User: What surface does this antibody Fv cover on its target, the plasmid maintenance system killer protein from Pyramidobacter?

Target: MLTTFKSKRLERVCTSDKAAIRAYGVEMAGKLVQRLNEIHAADSVDFLLAHRIGRCHELHGNLEGTLAMDLVQPHRLLFTRDGRIQGIEAVKITKIENDYH

Starting design: VH: QVQLQQSGPRLVRPSQTLSLTCAISGDSITSKKFIWSWIRQSPSRGLEWLGRTLFLVSPINDYAVSVKSRITVNPDTSRNQFTLQLNSVTPEDTALYYCARLGGKSMKFDIWGQGTLVTVSS VL: QSALTQPASVSGSPGQSITISCTGTSSDIGRFNYVSWYQQHPDKAPKVLLYEVSKRPSGVSSRFSGSKSGNTASLTISGLQAEDQADYHCSSTSRDTPMVFGGGTKLTVL

Predicted complex (target, then binder):
């Protein structure tokens, strides 16, 4: 799938190892690269959901339509469906969330 | 023509490890389109999904909660096969074991191995 | 691991239609459209009849049809034939496991 980003900060962190390490450290940067590579290799969001890639799941309530994948706990990667670009399904990365509970 | 050929012992003692192999012909274990799975069947529990391996970027494995502490599924890309290991078996693990190919998009098991009846008994 | 609920047995006469139910939860059948049906004759591996609720693979008779409503999926076999006597299994993906199966249904053709 293709990825788009909600902000320039997200784009920089998701596409630069140095920026990711500076913002979150080496372990988080590694997991983030892993998740993005999995998203890029998958053909659809339904594939991610059906096969539990990165424990991919849908959120509910005020985050309806948002999907989450695990990073290093308690962080997770949030994204939404972003239609198709030249026949290829796309997602928009919306947040690297600290799901502290 | 895609075929799954199973091999392994048919009798295992309690507390030992059950090991089965599924050899793939006519397809590649590294195909992004397919998921390689182990399923067992018993009169008391019917069909039971045990676990799977898939190649997206690298091998990704997942296991049923009921066996997660005892199970390993290992791909072997050089031999184009995958294995099931189930540790510390009991008579409750007596079943007909299948390997099967799952379509990643369709979520259908379209190719099955011939089945291996494994008996766990003293 | 939860199982989907199927009737233990159903029966019908040649030429009749029968329906086999498969009931799950809002976490499986109610959540996803990845319901499959498998036919299994004695001493043979299961064979896929339907996938994605209602789609038929190439070579499967149009006498087999599928649907779902809420948490319940259904397999309908029209024009029942003697060779339809077999075990039938449903499956679905779930939030909790990639695949869950029903307990199976024995179809008897009288």
């Amino acid at each position: 799938m293709l990825t788009t980003f909600k902000s320039k900060r997200l784009e920089r962190v998701c596409t630069s190892d140095k920026a990711a390490i500076r913002a979150y450290g080496v372990e988080m940067a590694g997991k983030l690269v892993q998740r993005l590579n999995e998203i890029h290799a998958a053909d659809s969001v339904d594939f991610l959901l059906a096969h539990r890639i990165g424990r991919c799941h849908e959120l509910h309530g005020n985050l309806e339509g948002t999907l989450a994948m695990d990073l290093v706990q308690p962080h997770r990667l949030l994204f939404t469906r972003d239609g198709r670009i030249q026949g290829i399904e796309a997602v928009k990365i919306t947040k690297i969330e600290n799901d502290y509970h | 023509q895609v075929q799954l050929q199973q091999s392994g012992p048919r009798l295992v003692r309690p507390s030992q490890t059950l090991s089965l192999t599924c050899a793939i012909s006519g397809d590649s274990i590294t195909s992004k389109k397919f998921i390689w799975s182990w399923i067992r069947q018993s009169p008391s529990r019917g069909l039971e999904w045990l676990g799977r391996t898939l190649f997206l970027v690298s091998p990704i494995n997942d296991y049923a909660v009921s066996v997660k502490s005892r199970i390993t599924v290992n791909p072997d890309t050089s031999r184009n096969q995958f294995t099931l290991q189930l540790n510390s078996v009991t008579p409750e693990d007596t079943a007909l074991y299948y390997c099967a190919r799952l379509g990643g998009k369709s979520m259908k098991f379209d190719i099955w191995g011939q089945g291996t009846l494994v008996t766990v008994s003293s | 691991q939860s199982a989907l609920t199927q009737p233990a047995s159903v029966s019908g006469s040649p030429g009749q239609s029968i329906t086999i139910s498969c009931t799950g939860t809002s976490s499986d059948i109610g959540r996803f459209n990845y319901v499959s049906w498998y036919q299994q004759h004695p001493d043979k591996a299961p064979k896929v009849l339907l996938y994605e609720v209602s789609k038929r693979p190439s070579g499967v008779s149009s006498r087999f049809s599928g649907s779902k409503s809420g948490n319940t999926a259904s397999l309908t076999i029209s024009g029942l034939q003697a060779e339809d006597q077999a075990d039938y299994h449903c499956s679905s993906t779930s939030r909790d496991t990639p695949m869950v199966f029903g307990g199976g249904t024995k179809l008897t053709v009288l």

Model: It covers a largely helical patch including N37, E38, A41, F47, A50 and H51, plus loop residues R52, I53 and E58. Numbering runs sequentially along each chain, and residues without a heavy-chain or light-chain label are the target's. Every structure and effect on binding described here comes from computation, not experiment.

User: What happens with light-chain P to Y at position 98? That CDR-L3 proline rests against R52.

Model: This mutant is expected to be a stronger binder and becomes the working design. The tyrosine lies against A50 and H51 and hydrogen-bonds to H51, so its advantage probably comes from pairing a broad ring with a polar tip.

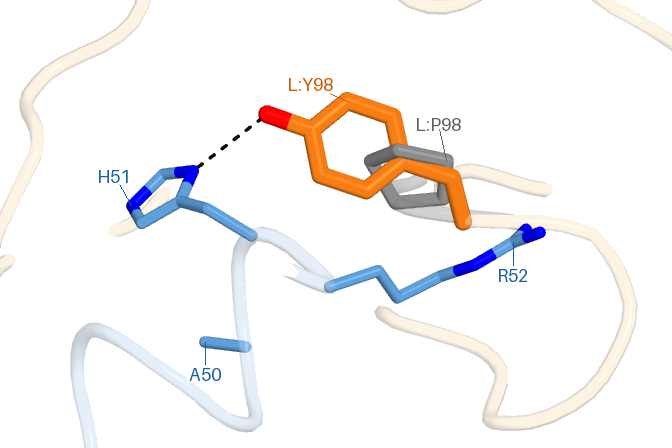
Light-chain P to Y at position 98 beside A50, H51 and R52, with the old side chain gray, the new one orange and target residues blue. These views use one predicted model apiece and draw its polar contacts as dashes; the text follows the consensus of the predictions, so the two can differ.

User: Suppose light-chain Y to P at position 98 comes with heavy-chain S to T at position 106 and M to F at position 107. In CDR-H3, the serine has no lasting contact and the methionine touches A50 and H51.

Model: A much weaker binder is expected. The phenylalanine keeps the methionine's partners and the threonine stays free, while the proline only grazes R52. Losing the tyrosine is the likeliest cause.

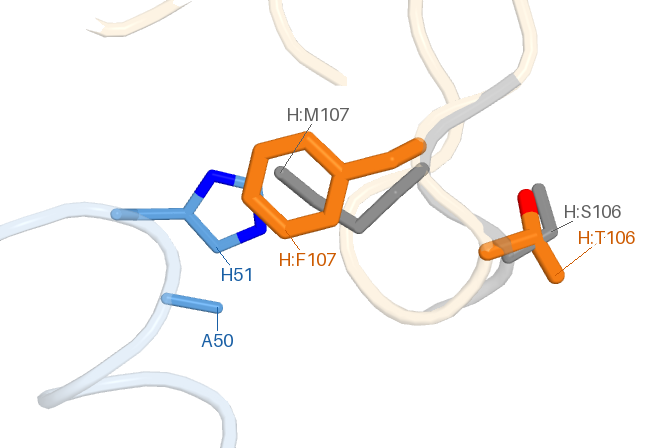
Heavy-chain S to T at position 106 and M to F at position 107, with A50 and H51.

User: What about heavy-chain L to I at position 54, with light-chain R to S at position 31 and T to A at position 93? The old residues meet I53, E58 and A50, respectively.

Model: That combination is expected to be a weaker binder. The isoleucine meets F47 instead, the salt bridge to E58 disappears, and the alanine hardly reaches A50. Light-chain Y98 also loses its hold on A50 and H51. Any of these losses could contribute.

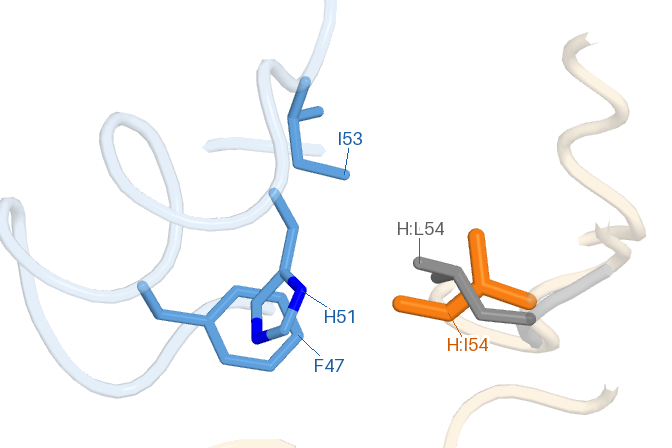
Heavy-chain L to I at position 54, with F47, H51 and I53.

User: And light-chain Y to S at position 98, replacing the ring against A50 and H51?

Model: The prediction is a weaker binder. Serine only skims A50, H51 and R52, suggesting that a hydroxyl on so short a side chain cannot stand in for tyrosine.

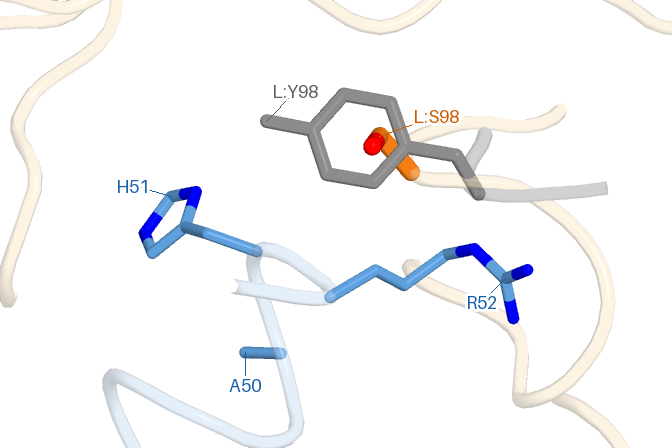
Light-chain Y to S at position 98, with A50, H51 and R52.

User: How about heavy-chain K to F at position 32 and G to M at position 104, plus light-chain S to W at position 94? The lysine brushes A41 and F47, the glycine backbone hydrogen-bonds to H51, and the serine grazes R52.

Model: This one is expected to be a much weaker binder. The methionine keeps the backbone bond and reaches F47, the tryptophan makes a backbone bond to R52, and the phenylalanine finds no partner. Heavy-chain L54 and I60 both lose I53, so the added bulk may displace CDR-H2.

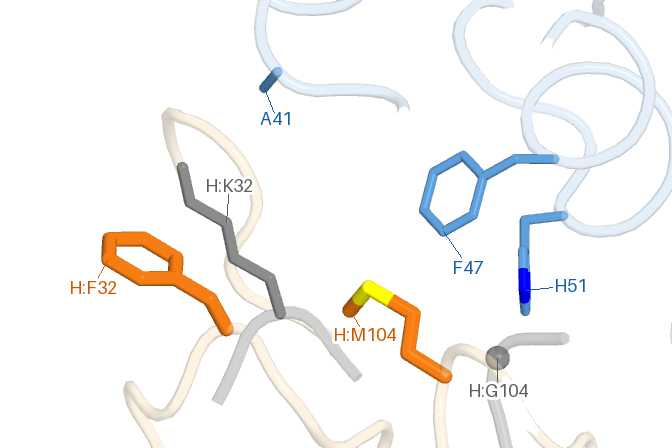
Heavy-chain K to F at position 32 and G to M at position 104, with A41, F47 and H51.

User: What does light-chain Y to Q at position 98 do at the A50 and H51 contact?

Model: It is expected to make a much weaker binder. No reliable bound arrangement emerges, so contacts cannot explain the result.

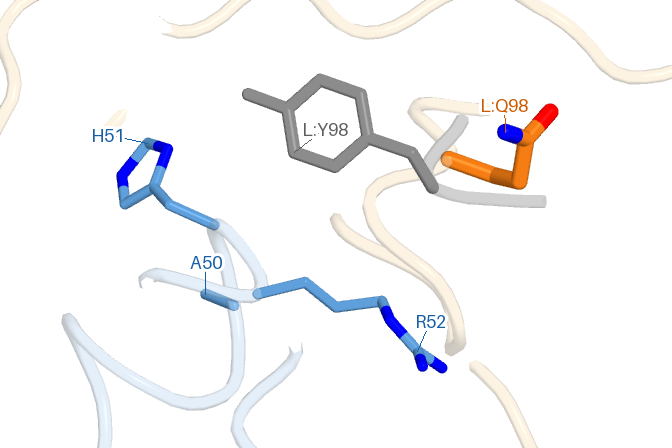
Light-chain Y to Q at position 98, with A50, H51 and R52.

User: And heavy-chain L to W at position 54? That CDR-H2 leucine touches I53.

Model: A stronger binder is expected, and the mutation joins light-chain Y98 in the working design. Tryptophan spans F47, H51 and I53, where its large ring plausibly suits the aromatic and aliphatic surface. Some neighboring heavy-chain packing is lost, while light-chain R31 gains a salt bridge to D46 and light-chain F32 reaches L49.

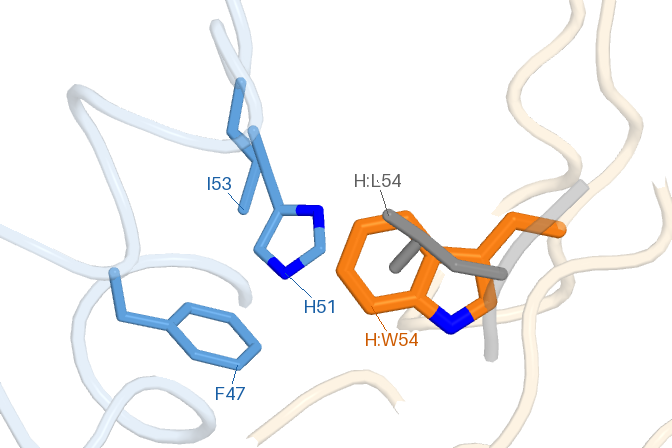
Heavy-chain L to W at position 54, with F47, H51 and I53.

User: What about light-chain R to K at position 31? This CDR-L1 arginine now pairs with D46 and E58, close to the like-charged R81.

Model: Predicted binding is about the same, so arginine stays. Lysine keeps only the E58 bridge, and relief from R81 may offset losing D46.

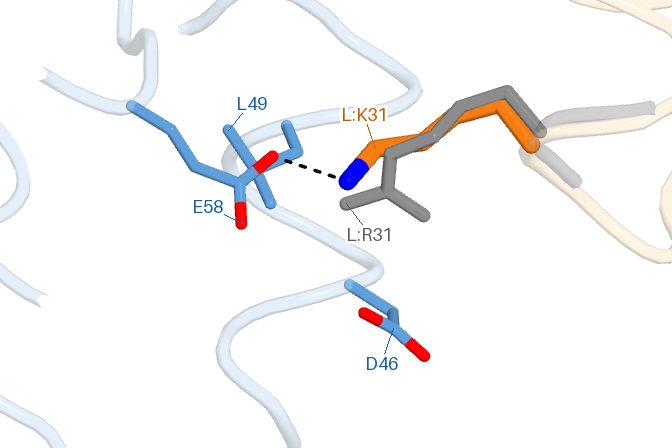
Light-chain R to K at position 31, with D46, L49 and E58.

User: Take heavy-chain S to T at position 58 and M to F at position 107, with light-chain D to N at position 28. The serine grazes Q34, the methionine covers A50 and H51, and the aspartate has no stable contact.

Model: Together they are expected to give a stronger binder, and all three enter the working design. The threonine hydrogen-bonds to Q34, the phenylalanine covers A50 and H51, and the asparagine remains free. Light-chain T97 also gains a backbone bond to R52. The new bonds or the aromatic packing may help, but the credit cannot be divided.

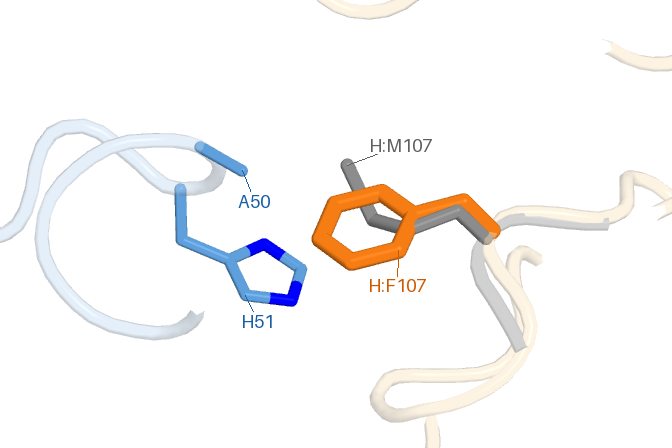
Heavy-chain M to F at position 107, with A50 and H51.

User: What of heavy-chain L to I at position 56, where leucine lies against E38 and A41?

Model: The mutant is expected to be a weaker binder. Isoleucine keeps A41 but trades E38 for F47, and heavy-chain T58 loses its bond to Q34. Branching nearer the backbone may alter how the loop sits on the helix.

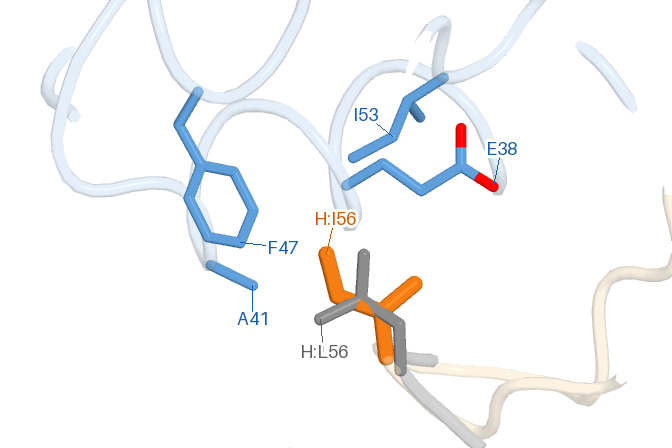
Heavy-chain L to I at position 56, with E38, A41, F47 and I53.

User: And heavy-chain I to V at position 35, a CDR-H1 residue that just brushes H51?

Model: No real change in binding is predicted, and isoleucine stays. Valine's contact is equally marginal, so the missing methyl group probably contributes little.

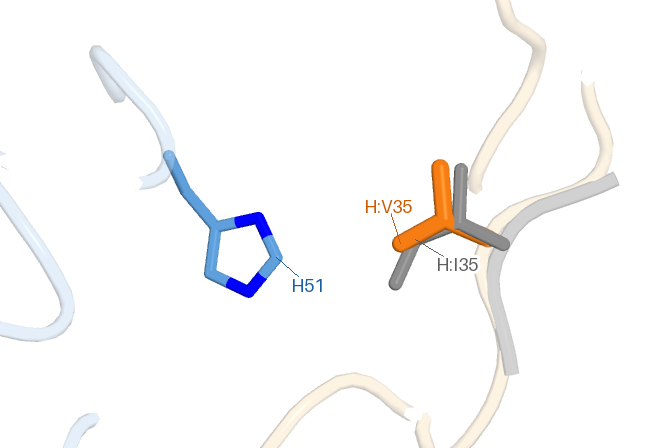
Heavy-chain I to V at position 35, with H51.

User: Consider heavy-chain G to A at position 104, with light-chain T to P at position 93 and R to T at position 95. The old threonine touches A50, while the glycine and arginine make backbone bonds to H51 and R52, respectively.

Model: A comparable binder is expected, so none is kept. Those contacts all survive, the alanine adds F47, and light-chain T97 loses its bond to R52. Bonds made through the backbone probably leave some freedom in side-chain choice.

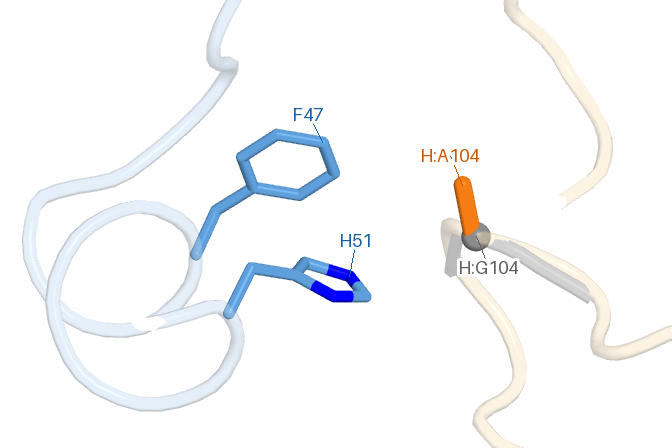
Heavy-chain G to A at position 104, with F47 and H51.

User: What about heavy-chain W to N at position 54, I to Y at position 60 and F to Y at position 107? The tryptophan spans F47, H51 and I53, the isoleucine skims E38, and the phenylalanine covers A50 and H51.

Model: This is expected to be a far weaker binder. Both tyrosines hydrogen-bond to H51, but the asparagine has no lasting contact, and the bond to Q34 goes. New polar bonds apparently fail to replace the tryptophan's packing, though the mutations are not separated.

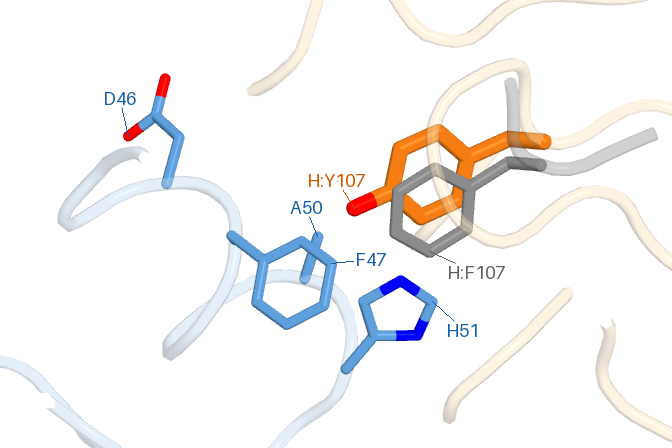
Heavy-chain F to Y at position 107, with D46, F47, A50 and H51.

User: And heavy-chain R to S at position 52 and K to R at position 105, with light-chain T to W at position 97? The old residues bond to the H51 backbone, D43 and R52, respectively.

Model: Expected binding is roughly level, and the working design stands. The serine and tryptophan lose contact. The new arginine trades the salt bridge for packing against D43 and F47 and a hydrogen bond to the A41 backbone, which may compensate.

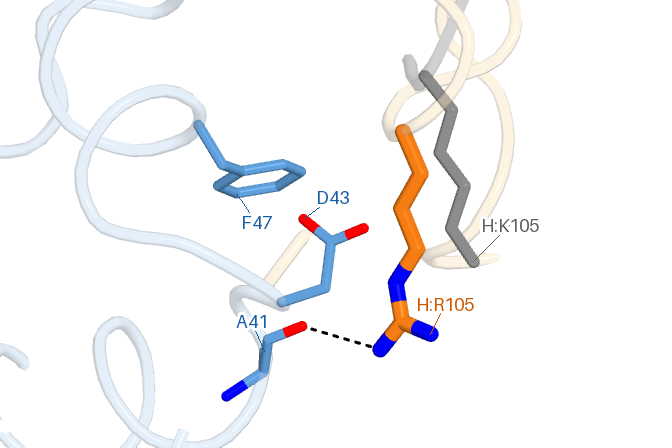
Heavy-chain K to R at position 105, with A41, D43 and F47.

User: Suppose heavy-chain I to V at position 35 and W to F at position 54 accompany light-chain Y to P at position 98. All three old residues meet H51, the isoleucine only faintly.

Model: The expectation is a much weaker binder. The valine still grazes H51 and the phenylalanine retains F47, H51 and I53, but the proline touches R52 in place of A50 and H51. Tyrosine loss again looks responsible, although the smaller ring replacing tryptophan may add to it.

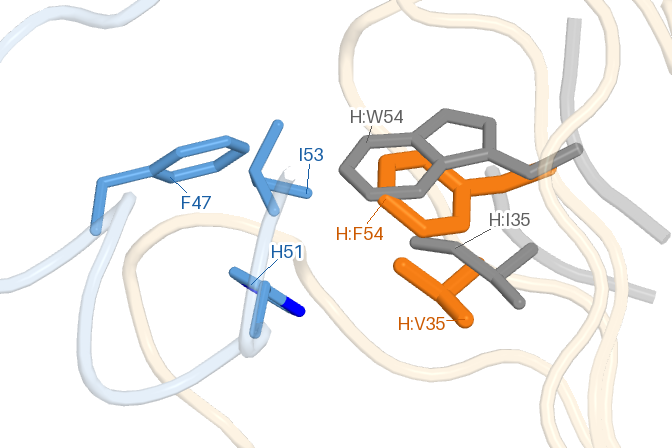
Heavy-chain I to V at position 35 and W to F at position 54, with F47, H51 and I53.

User: How does heavy-chain G to A at position 104 fare alone, given the glycine's backbone bond to H51?

Model: It is expected to be about as strong a binder, and glycine is retained. The bond persists, so there seems to be room for a methyl group.

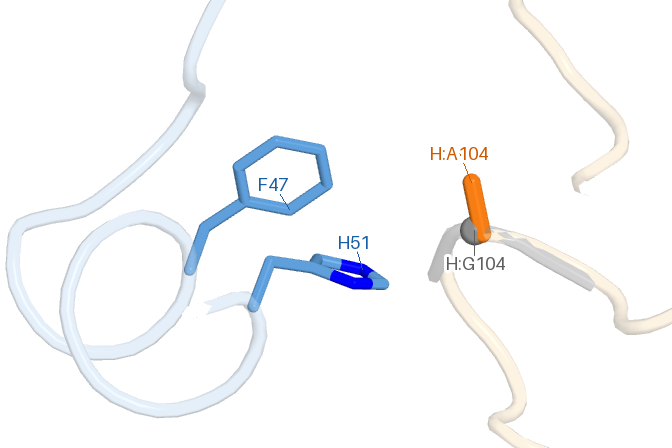
Heavy-chain G to A at position 104, with F47 and H51.

User: What about heavy-chain R to Y at position 52, plus light-chain F to I at position 32 and T to D at position 97? The arginine bonds to the H51 backbone, the phenylalanine covers L49 and A50, and the threonine backbone bonds to R52.

Model: A far weaker binder is predicted. The tyrosine and aspartate find no steady partners, and the isoleucine merely brushes R52. The antibody shifts, losing CDR-H2 contacts with Q34, N37 and E38, perhaps because several supports vanish together.

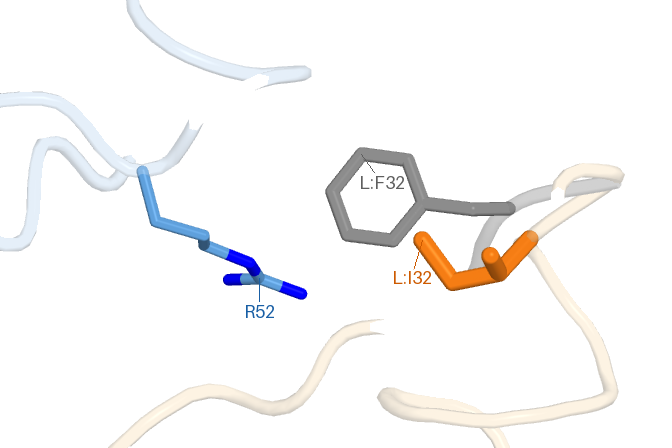
Light-chain F to I at position 32, with R52 and the old binder overlaid on the new pose.

User: And light-chain D to S at position 96, where the aspartate scarcely reaches R52?

Model: Binding is expected to be essentially unchanged, so aspartate stays. Serine is just as peripheral, and the accompanying loss of the bond from light-chain T97 to R52 appears to cost little.

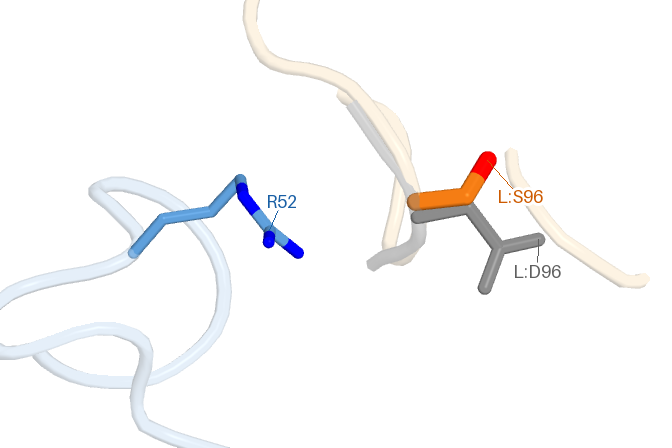
Light-chain D to S at position 96, with R52.

User: Which design comes out best overall?

Model: The working design, which is expected to be a much stronger binder than the start. It carries heavy-chain W54, T58 and F107, and light-chain N28 and Y98, and its interface is predicted with confidence.

Final design: VH: QVQLQQSGPRLVRPSQTLSLTCAISGDSITSKKFIWSWIRQSPSRGLEWLGRTWFLVTPINDYAVSVKSRITVNPDTSRNQFTLQLNSVTPEDTALYYCARLGGKSFKFDIWGQGTLVTVSS VL: QSALTQPASVSGSPGQSITISCTGTSSNIGRFNYVSWYQQHPDKAPKVLLYEVSKRPSGVSSRFSGSKSGNTASLTISGLQAEDQADYHCSSTSRDTYMVFGGGTKLTVL

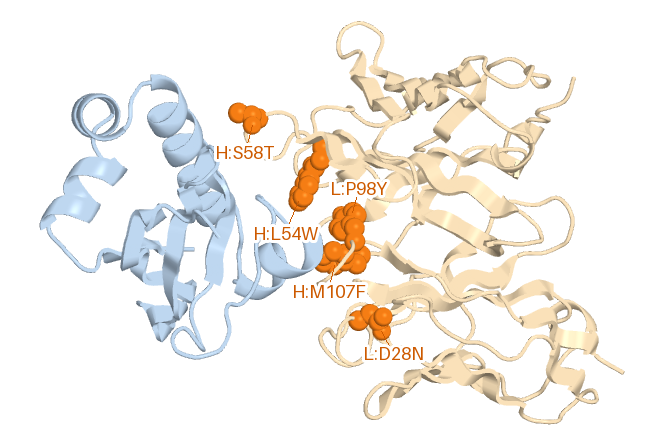
The whole final complex, with the target pale blue, the binder pale orange and side chains that differ from the start as orange spheres.

User: What does this target want from a binder?

Model: The predictions favor aromatic side chains around F47, A50, H51 and I53. The clearest cases, each isolated by a single mutation, are light-chain Y98, which both packs and hydrogen-bonds, and heavy-chain W54, which spans the patch. Heavy-chain F107 over A50 and H51 and heavy-chain T58 beside Q34 are supported only as a group with light-chain N28.

Around that core, the models prefer leucine to isoleucine at heavy-chain position 56 and accept either arginine or lysine at light-chain position 31, facing E58. Small changes at heavy-chain positions 35 and 104 and light-chain position 96 make little difference. They disfavor proline, serine or glutamine at light-chain position 98, along with the combinations that put a small polar residue at heavy-chain position 54, add bulk to CDR-H1, CDR-H3 and CDR-L3 at once, or remove light-chain F32 together with nearby hydrogen bonds.